# Reading an antibody interface on a bacterial monooxygenase family protein

An arginine stands on one helix of this site, offering a long aliphatic stalk to pack against and a charged tip for polar partners. Around it lie leucines, isoleucines and prolines, mixed with amides and aspartates. The target is an antibiotic biosynthesis monooxygenase family protein from Actinomycetes, and the binder is an antibody Fv with a heavy and a light variable domain.

Target sequence: MITLDGFDGALPLPAQLDALDIDQLGGAVTVVNVFVAPEGKKEEVVAAWTLDAKIMQAQQGYVRAQLYSAPGDSPVLVNVAVWESAAALATAINNIEFRQTLARYPDGTISHPQMVQPVAIPGVCGT

Starting design: VH: EVQLVESGGGLIQPGGSLRLSCAASGLTFSNDGLSWVRQAPGKGLEWVSVLWGSTYSKYAGSVKGRFTISRDNSKNTLYLQMNSLRAEDTAVYYCARNGDNREFDVWGQGTTVTVSS VL: DIQMTQSPSSLSASVGDRVTITCRASQSTSQLVNWYQQKPGKAPKLLIYAFNLLESGVPSRFSGSGSGTDFTLTISSLQPEDFATYYCQQDRVLIPPTFGPGTKVDIK

Modelled complex:
Amino acid sequence: MITLDGFDGALPLPAQLDALDIDQLGGAVTVVNVFVAPEGKKEEVVAAWTLDAKIMQAQQGYVRAQLYSAPGDSPVLVNVAVWESAAALATAINNIEFRQTLARYPDGTISHPQMVQPVAIPGVCGT
Amino acid sequence: EVQLVESGGGLIQPGGSLRLSCAASGLTFSNDGLSWVRQAPGKGLEWVSVLWGSTYSKYAGSVKGRFTISRDNSKNTLYLQMNSLRAEDTAVYYCARNGDNREFDVWGQGTTVTVSS
Amino acid sequence: DIQMTQSPSSLSASVGDRVTITCRASQSTSQLVNWYQQKPGKAPKLLIYAFNLLESGVPSRFSGSGSGTDFTLTISSLQPEDFATYYCQQDRVLIPPTFGPGTKVDIK
């Protein structure tokens, strides 16, 4: 069973969405989700993520996602997923097929999701 | 194994105040979502409040402005401060852990609050 | 907010019976419905989450089904320990969690 956990203050993604006035939040949102796989189970986490990703690809407002693997023997994977809006992300998280895929992650998988938006800094990085 | 134990219930007059405690064991207290859920005598369940982490709390409309949820990580204890109590706040108050799908997967045994003249 | 209703409000059944309890939501729950069992004087216990997934340690005689606004808890062969009150609950993100009023299952 996966443990869904947040960074600094431990807000899981549903709580992050609940904490916002999403009607007032403009623009696309990005979810950065850091996984820590149980020992020897990194490939199983990739397989579970692949099921999640296929379901999420079909949702209204999905833009793109990329799964990254830390090189070497590290158990770390990072998903970066972009959604058109926080409302679209909330609808996708309420999708029952997605909710049921959480049970497919190996026991002891840790997930650290954080919803973010770009900071535009002229001459450095964009929107 | 996660265990939740509530305390602090009692008899109080309308307009009074009461503080409930929920002692937690077997969990990483700072990261879990913890809720209060109440049950009036002979009635069903009503969600009251949730605290996630140290900074995010939310309240049912019926208690917003009167109840405050908080925690003390050094004691692994969740609190519910109840002010301006009304007769309709009479209930058994349960502490419950929120699971990954927001289901309530662990419950305490409850503490009883009675608000009457 | 989403209101949840249940039917029947109570029923009488014998050990070995098949029992069906219905839960109806005032609007779509996106199938995010959980089921709880509560015995007198005890805390509720989670049985089913995500409408049809069985919580660890719950007997396989319990099952959930449903779609749209209508959801069902089924006990395939009622056992003596199953006499209790059963609650449904929706937990969509952005909406406060709400419970049904309960269905009491009594001995016939």

Nothing here is measured: the structures are computed, and every change in binding is a prediction drawn from them. Numbering runs sequentially along each chain rather than following an antibody scheme. Binder residues are marked heavy or light. Each candidate is made from the baseline, the best design so far, and compared with it.

## 1. Heavy Ser54Arg

Heavy Ser54, in CDR-H2, only grazes target Gly9. The mutation replaces its small hydroxyl side chain with a long, positively charged one.

The variant's predicted engagement with the target holds steady, and the baseline stays. The arginine finds no lasting partner. A charge with nothing to pair with probably remains in solvent, where it neither helps nor costs much.

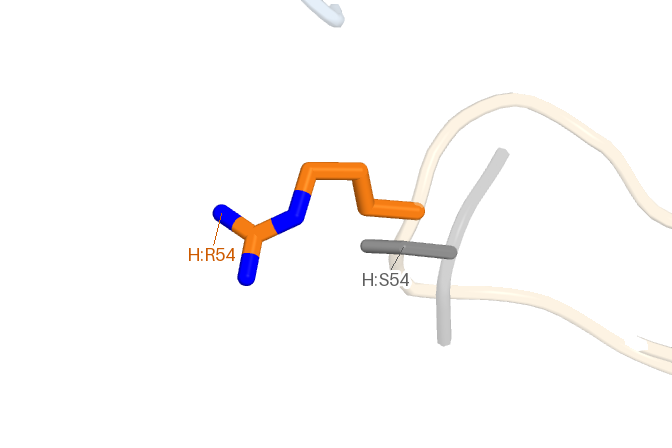
Heavy Ser54Arg, with the old side chain in gray and the new one in orange; target residues, blue in these close-ups, are too distant to appear. These views use one predicted model apiece and draw its polar contacts as dashes; only those that persist from model to model count as bonds in the text.

## 2. Light Val93Leu

Light Val93, in CDR-L3, rests against target Pro14, Leu17 and Ile93, while its backbone hydrogen-bonds to target Asn94. Leucine is one carbon longer and branches farther out.

This candidate is predicted to associate about as readily as the baseline, so valine remains. Leucine trades target Leu17 for Ala90 and keeps the other contacts, including the backbone bond. Exchanging one nonpolar neighbor for another is plausibly an even trade.

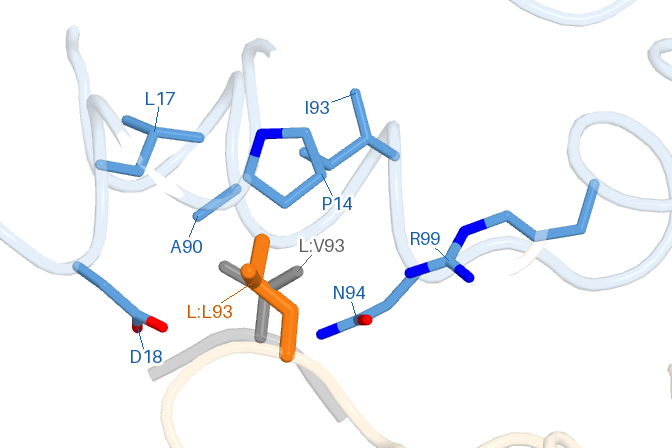
Light Val93Leu among target Pro14, Leu17, Ala90, Ile93 and Asn94.

## 3. Heavy Trp52Tyr

Heavy Trp52, in CDR-H2, lays its indole against target Leu11, Pro12 and Ala15, where a loop runs into a helix. Tyrosine offers a smaller ring with a hydroxyl.

Carrying Trp52Tyr, the binder improves in predicted binding and becomes the new baseline. Tyrosine touches the same residues, so the contacts alone do not explain the gain. Either ring suits this nonpolar patch, and the smaller one may simply fit more comfortably.

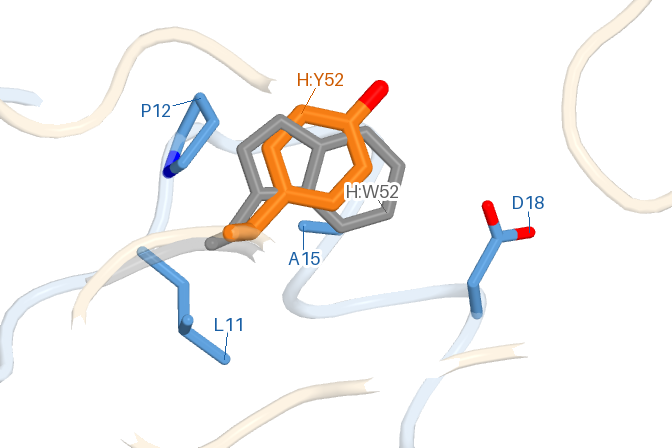
Heavy Trp52Tyr beside target Leu11, Pro12, Ala15 and Asp18.

## 4. Heavy Tyr56Ala and light Arg92Glu

Heavy Tyr56, in CDR-H2, packs against target Leu11, Asp18 and Ala19 and hydrogen-bonds to the backbone of Asp18. Light Arg92, in CDR-L3, leans on target Asn94. One mutation removes a ring, and the other reverses a charge.

Think of this pair as a predicted downgrade to binding; neither mutation is kept. Alanine scarcely reaches target Leu11 and Ala19, and the hydrogen bond is gone. Glutamate still lies against target Asn94, while heavy Asn101 loses its packing on target Arg99. The missing ring is the more obvious suspect, but the two effects cannot be separated.

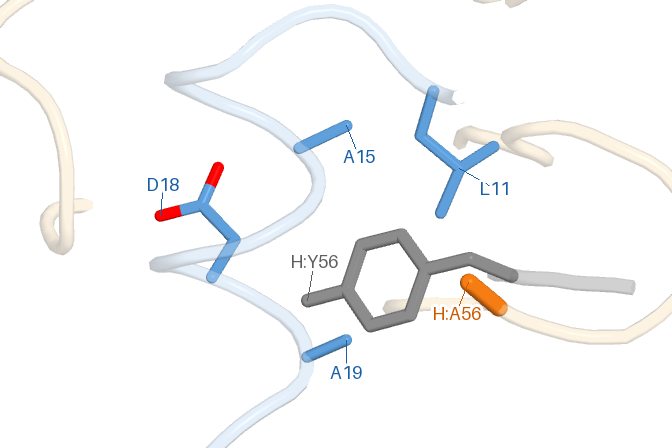
Heavy Tyr56Ala facing target Leu11, Ala15, Asp18 and Ala19.

## 5. Light Ser30Thr

In the current baseline, light Ser30 of CDR-L1 just brushes target Asn94 and Ile96. Threonine keeps the hydroxyl and adds a methyl group.

With this mutation, binding would probably be untouched, and the baseline is retained. Threonine does hydrogen-bond to the backbone of target Asn94, and light Val93 gains packing on that residue. An exposed hydrogen bond often replaces one with water, which may be why this one brings no clear benefit.

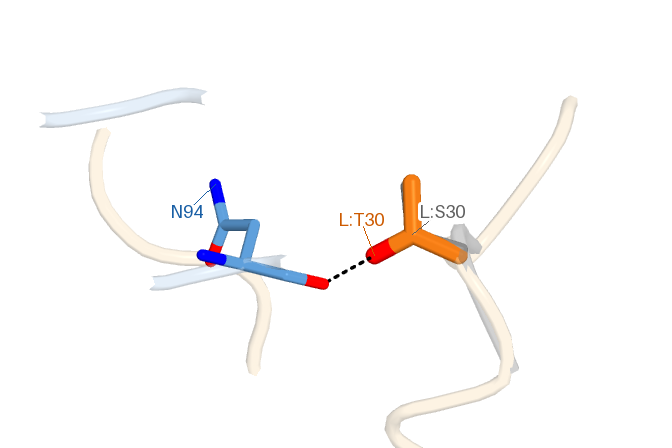
Light Ser30Thr next to target Asn94.

## 6. Light Leu32Thr and light Ala50Arg

Light Leu32, in CDR-L1, packs against target Asn94 and Arg99. Light Ala50, in CDR-L2, hydrogen-bonds through its backbone to target Gln100. The first becomes shorter and polar, the second long and charged.

The variant's predicted engagement fades sharply, and both mutations are dropped. The binder no longer settles into a reliable position, so there are no new contacts to read. Threonine may give up useful packing, and arginine may crowd the helix or repel target Arg99. Either or both could be responsible.

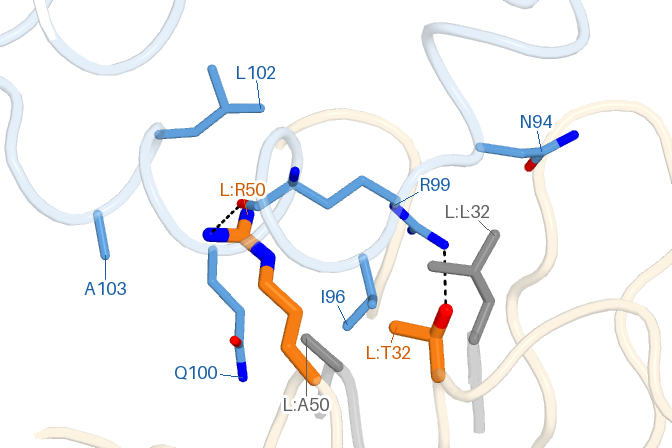
Light Leu32Thr and light Ala50Arg near target Asn94, Ile96, Arg99 and Gln100.

## 7. Heavy Asn101Ser and light Val93Ile

Heavy Asn101, in CDR-H3, lies against target Arg99. Light Val93 contacts target Pro14 and Ile93 and keeps its backbone bond to Asn94. The first side chain shrinks and the second grows.

The candidate is expected to associate as readily as the baseline, which stands. Serine packs on target Arg99 and adds a backbone hydrogen bond to it. Isoleucine preserves the valine's contacts and reaches target Ala90, much as leucine does. Both look like conservative exchanges, although opposing effects could cancel.

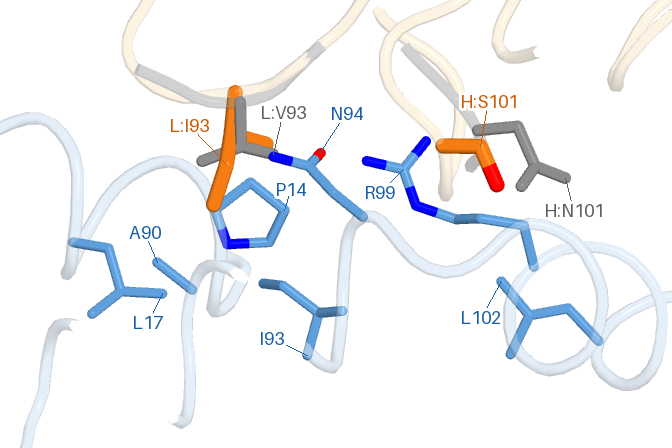
Light Val93Ile and heavy Asn101Ser with target Pro14, Ala90, Ile93, Asn94 and Arg99.

## 8. Heavy Asn31Gly

Heavy Asn31, in CDR-H1, sits against target Leu11 and Pro12. Glycine removes the side chain altogether.

Carrying Asn31Gly, the binder is essentially unchanged in predicted binding, so asparagine stays. Glycine makes only a glancing contact with target Pro12, while heavy Tyr56 picks up target Ala15. The asparagine's packing appears either minor or easily compensated.

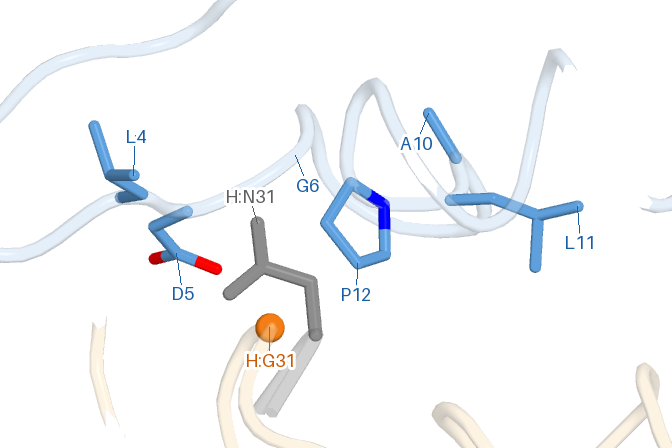
Heavy Asn31Gly beside the target loop that includes Gly6, Ala10, Leu11 and Pro12.

## 9. Light Leu53Tyr

Light Leu53, in CDR-L2, rests on target Gln100. Tyrosine brings a longer, aromatic side chain.

Think of Leu53Tyr as a neutral mutation for predicted binding; it is not carried forward. The ring keeps target Gln100 and extends to Ala103. Light Leu32 gains target Ile96, and light Asp91 forms a salt bridge with target Arg99, but heavy Asn101 loses its packing on that arginine. The gains and the loss may roughly balance.

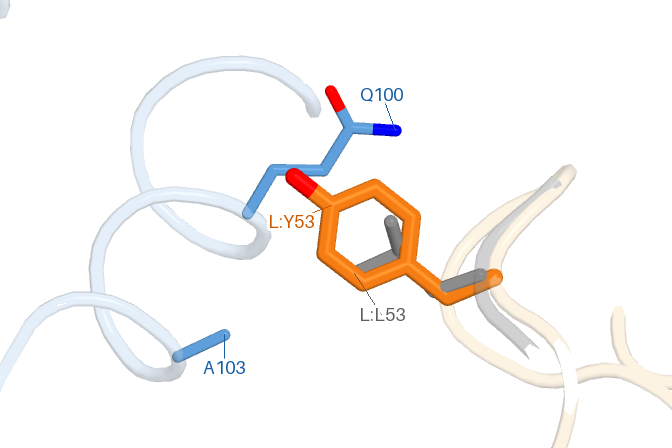
Light Leu53Tyr against target Gln100 and Ala103.

## 10. Heavy Asn101Thr and light Val93Ile

Heavy Asn101, which packs on target Arg99, now becomes a branched threonine. Light Val93, beside target Pro14, Ile93 and Asn94, again becomes isoleucine.

If these mutations were made, binding would probably stay as it is, and the baseline does not move. Threonine exchanges packing on target Arg99 for a backbone hydrogen bond, and isoleucine again adds target Ala90. Backbone bonds do not require a particular side chain, which may help explain the tolerance at both positions.

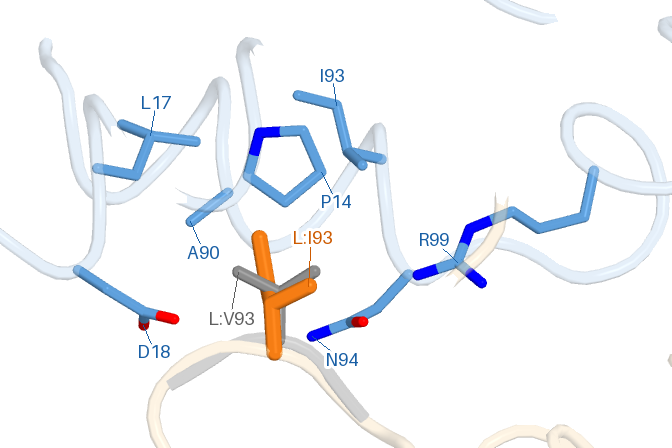
Light Val93Ile surrounded by target Pro14, Leu17, Ala90, Ile93 and Asn94.

## 11. Light Ser30Asn and light Arg92Ile

Light Ser30 lightly touches target Asn94 and Ile96, and light Arg92 packs on target Asn94. The mutations install an amide at the first position and remove a positive charge at the second.

The variant's predicted engagement intensifies, and both mutations enter the baseline. Neither new side chain makes more than faint contact. The gains appear nearby, where light Leu32 packs on target Ile96 and light Asp91 pairs with target Arg99.

The loops may seat better, but candidate 9 gains those same contacts without improving, so they are an incomplete explanation. Neither mutation can claim the credit alone.

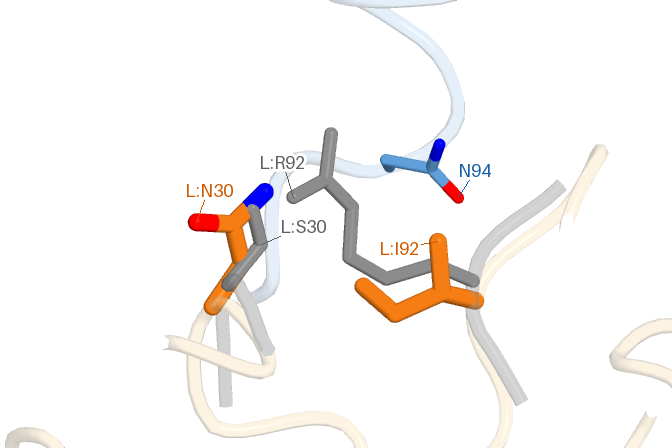
Light Ser30Asn and light Arg92Ile on the approach to target Asn94.

## 12. Heavy Tyr56Thr and light Leu94Trp

Heavy Tyr56 covers target Leu11, Asp18 and Ala19, hydrogen-bonding to both the backbone and side chain of Asp18. Light Leu94, in CDR-L3, packs on target Leu17, Asp18 and Ile22. A ring leaves one position and a larger ring arrives at the other.

This candidate is predicted to associate far less readily than the baseline and is set aside. Threonine only skims target Leu11 and Ala15. Tryptophan contacts target Ala90 in place of the leucine's partners. Both positions thus release target Asp18, a plausible cause of the decline, though their shares are unknown.

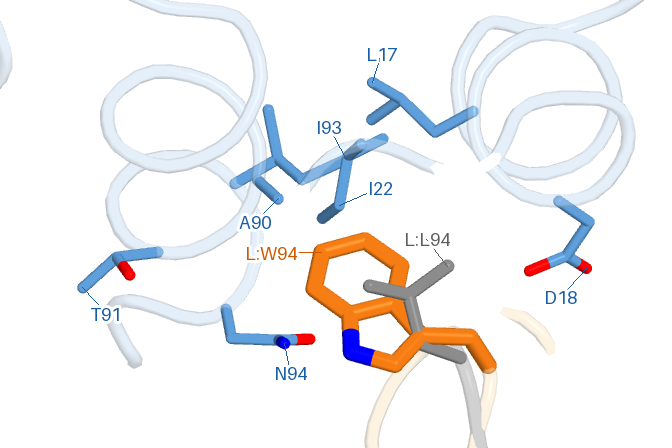
Light Leu94Trp near target Leu17, Asp18, Ile22 and Ala90.

## 13. Light Leu32Trp

Light Leu32 now nestles among target Asn94, Ile96 and Arg99. Tryptophan keeps the position hydrophobic but adds considerable bulk.

Carrying Leu32Trp, the binder is severely impaired in predicted binding, and leucine stays. No dependable bound arrangement emerges. Because this is a single mutation, it shows that the position itself is sensitive. The likely reason is that a rigid indole cannot fit the space leucine occupies.

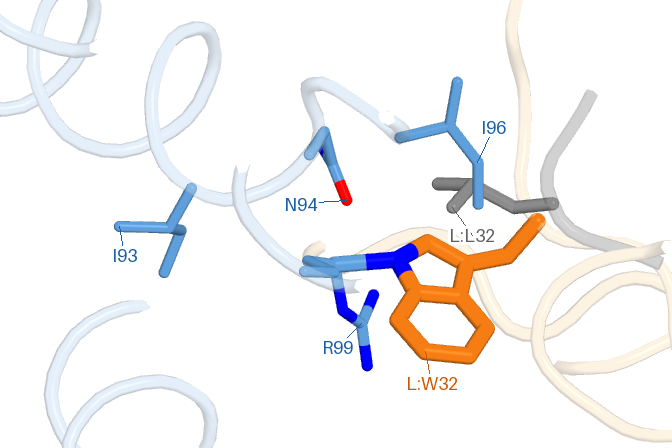
Light Leu32Trp with target Ile93, Asn94, Ile96 and Arg99.

## 14. Heavy Thr55Asp and heavy Asp100Phe

Heavy Thr55, in CDR-H2, has no consistent contact with the target. Heavy Asp100, in CDR-H3, just reaches target Leu102. One position gains a negative charge, and the other exchanges its charge for a ring.

Think of this pair as a large predicted upgrade to binding; it becomes the baseline. Heavy Asp55 remains out of contact, but heavy Phe100 packs among target Leu4, Pro14, Ile93, Phe98, Arg99 and Leu102. This largely nonpolar pocket is a poor setting for a carboxylate and a natural one for a phenyl ring. Filling it is the likeliest explanation, although no candidate isolates the mutation.

Elsewhere, heavy Tyr56 and light Asn30 gain hydrogen bonds to the backbones of target Ala19 and Asn94, respectively, and heavy Asn101 packs on target Leu102. Target Arg99 loses its salt bridge with light Asp91 and its bond to the backbone of heavy Asn101, evidently an affordable price.

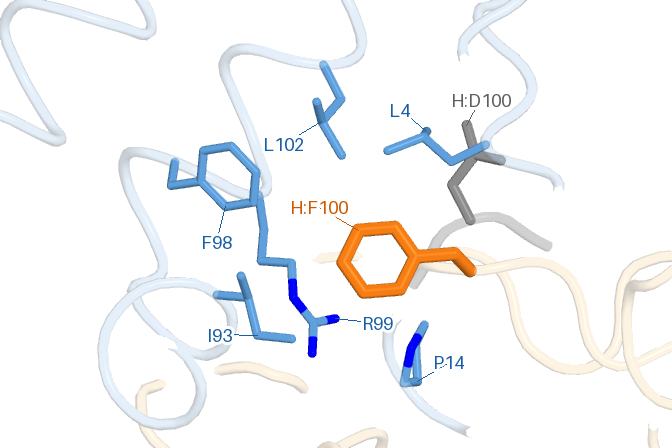
Heavy Asp100Phe among target Leu4, Pro14, Ile93, Phe98, Arg99 and Leu102.

## 15. Light Leu32Ala and light Leu94Ile

Light Leu32 contacts target Asn94, Ile96 and Arg99, and light Leu94 contacts target Leu17 and Asp18. The first is cut back to a methyl group, and the second changes its branching.

If these mutations were made, binding would probably be compromised, so both leucines remain. Alanine hardly reaches target Ile96 and Arg99, and isoleucine keeps Asp18 but loses Leu17. Light Asn30 loses its hydrogen bond, and heavy Phe100 swaps packing on target Arg99 for a backbone bond.

The light Asp91 salt bridge returns and heavy Asn31 meets target Asp5, but these do not make up the difference. Thinner nonpolar packing at one or both mutated positions is the probable cause.

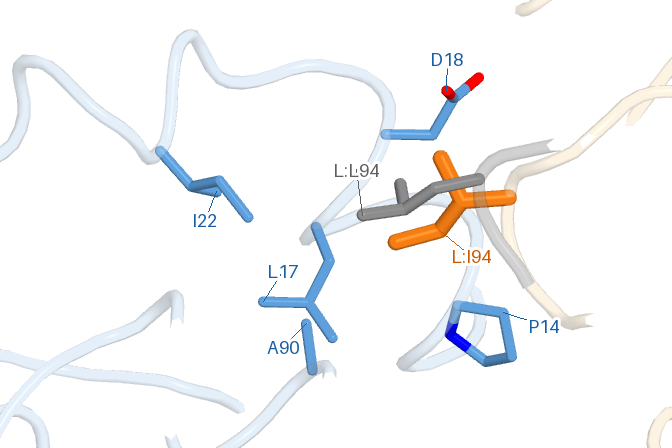
Light Leu94Ile beside target Pro14, Leu17, Asp18 and Ile22.

## 16. Light Gln31Gly

Light Gln31, in CDR-L1, lies against target Ile96. Glycine strips away its side chain.

The variant's predicted engagement remains steady, and the baseline is kept. Glycine makes only slight contact with target Ile96, and light Asn30 loses its bond to the backbone of target Asn94. Neither interaction seems essential, perhaps because other light chain residues also cover this stretch of helix.

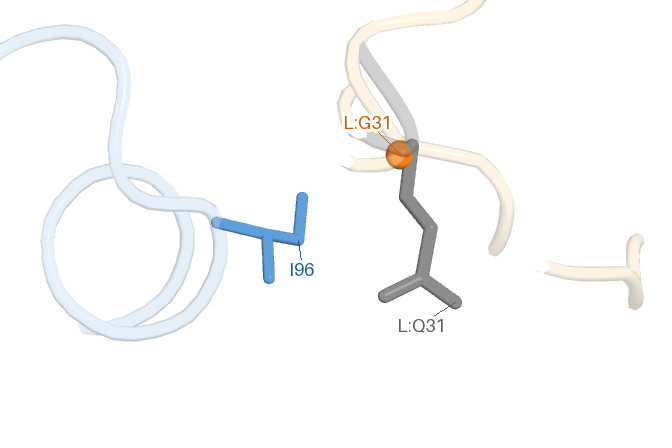
Light Gln31Gly next to target Ile96.

## The resulting design

The best design is candidate 14. It carries heavy Trp52Tyr, Thr55Asp and Asp100Phe, together with light Ser30Asn and Arg92Ile. It is predicted to bind far better than the starting design, with a confidently modelled interface.

Final design: VH: EVQLVESGGGLIQPGGSLRLSCAASGLTFSNDGLSWVRQAPGKGLEWVSVLYGSDYSKYAGSVKGRFTISRDNSKNTLYLQMNSLRAEDTAVYYCARNGFNREFDVWGQGTTVTVSS VL: DIQMTQSPSSLSASVGDRVTITCRASQSTNQLVNWYQQKPGKAPKLLIYAFNLLESGVPSRFSGSGSGTDFTLTISSLQPEDFATYYCQQDIVLIPPTFGPGTKVDIK

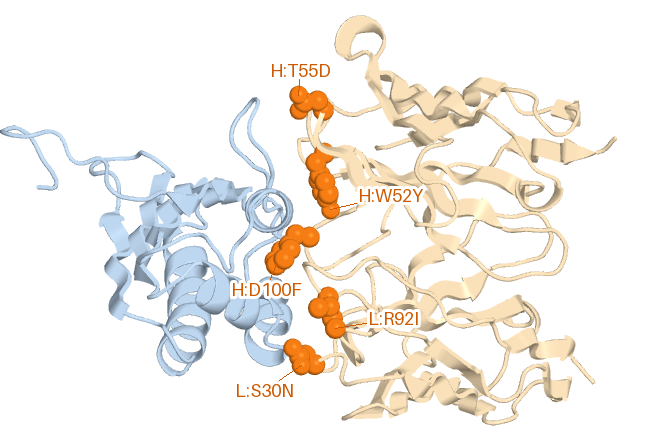
The whole final complex, with the target in pale blue, the binder in pale orange and side chains that differ from the start as orange spheres.

## What this target wants from a binder

The predictions favor an aromatic ring at heavy position 100, filling the pocket lined by target Leu4, Pro14, Ile93, Phe98, Leu102 and the stalk of Arg99. They favor tyrosine over tryptophan at heavy 52, against target Pro12 and Ala15. They also favor keeping heavy Tyr56, which combines packing with hydrogen bonds around target Asp18, although its replacements all come with a second mutation.

On the light chain, the preference is for medium-sized aliphatic side chains. Leucine suits position 32, among target Asn94, Ile96 and Arg99, and position 94, against target Leu17 and Asp18. Position 93 accepts valine, leucine or isoleucine while its backbone holds target Asn94. Light Asn30 and Ile92 are favored as a pair. Heavy 31, 54 and 101 and light 31 and 53 tolerate the substitutions tried.

The clearest thing to avoid is tryptophan-sized bulk at light 32. Paired mutations also warn against shrinking light Leu32 or heavy Tyr56, reshaping light Leu94, and placing arginine at light 50. An extra hydrogen bond or salt bridge does not reliably improve predicted binding here; the predictions mainly favor nonpolar side chains of the right size and shape for their spaces.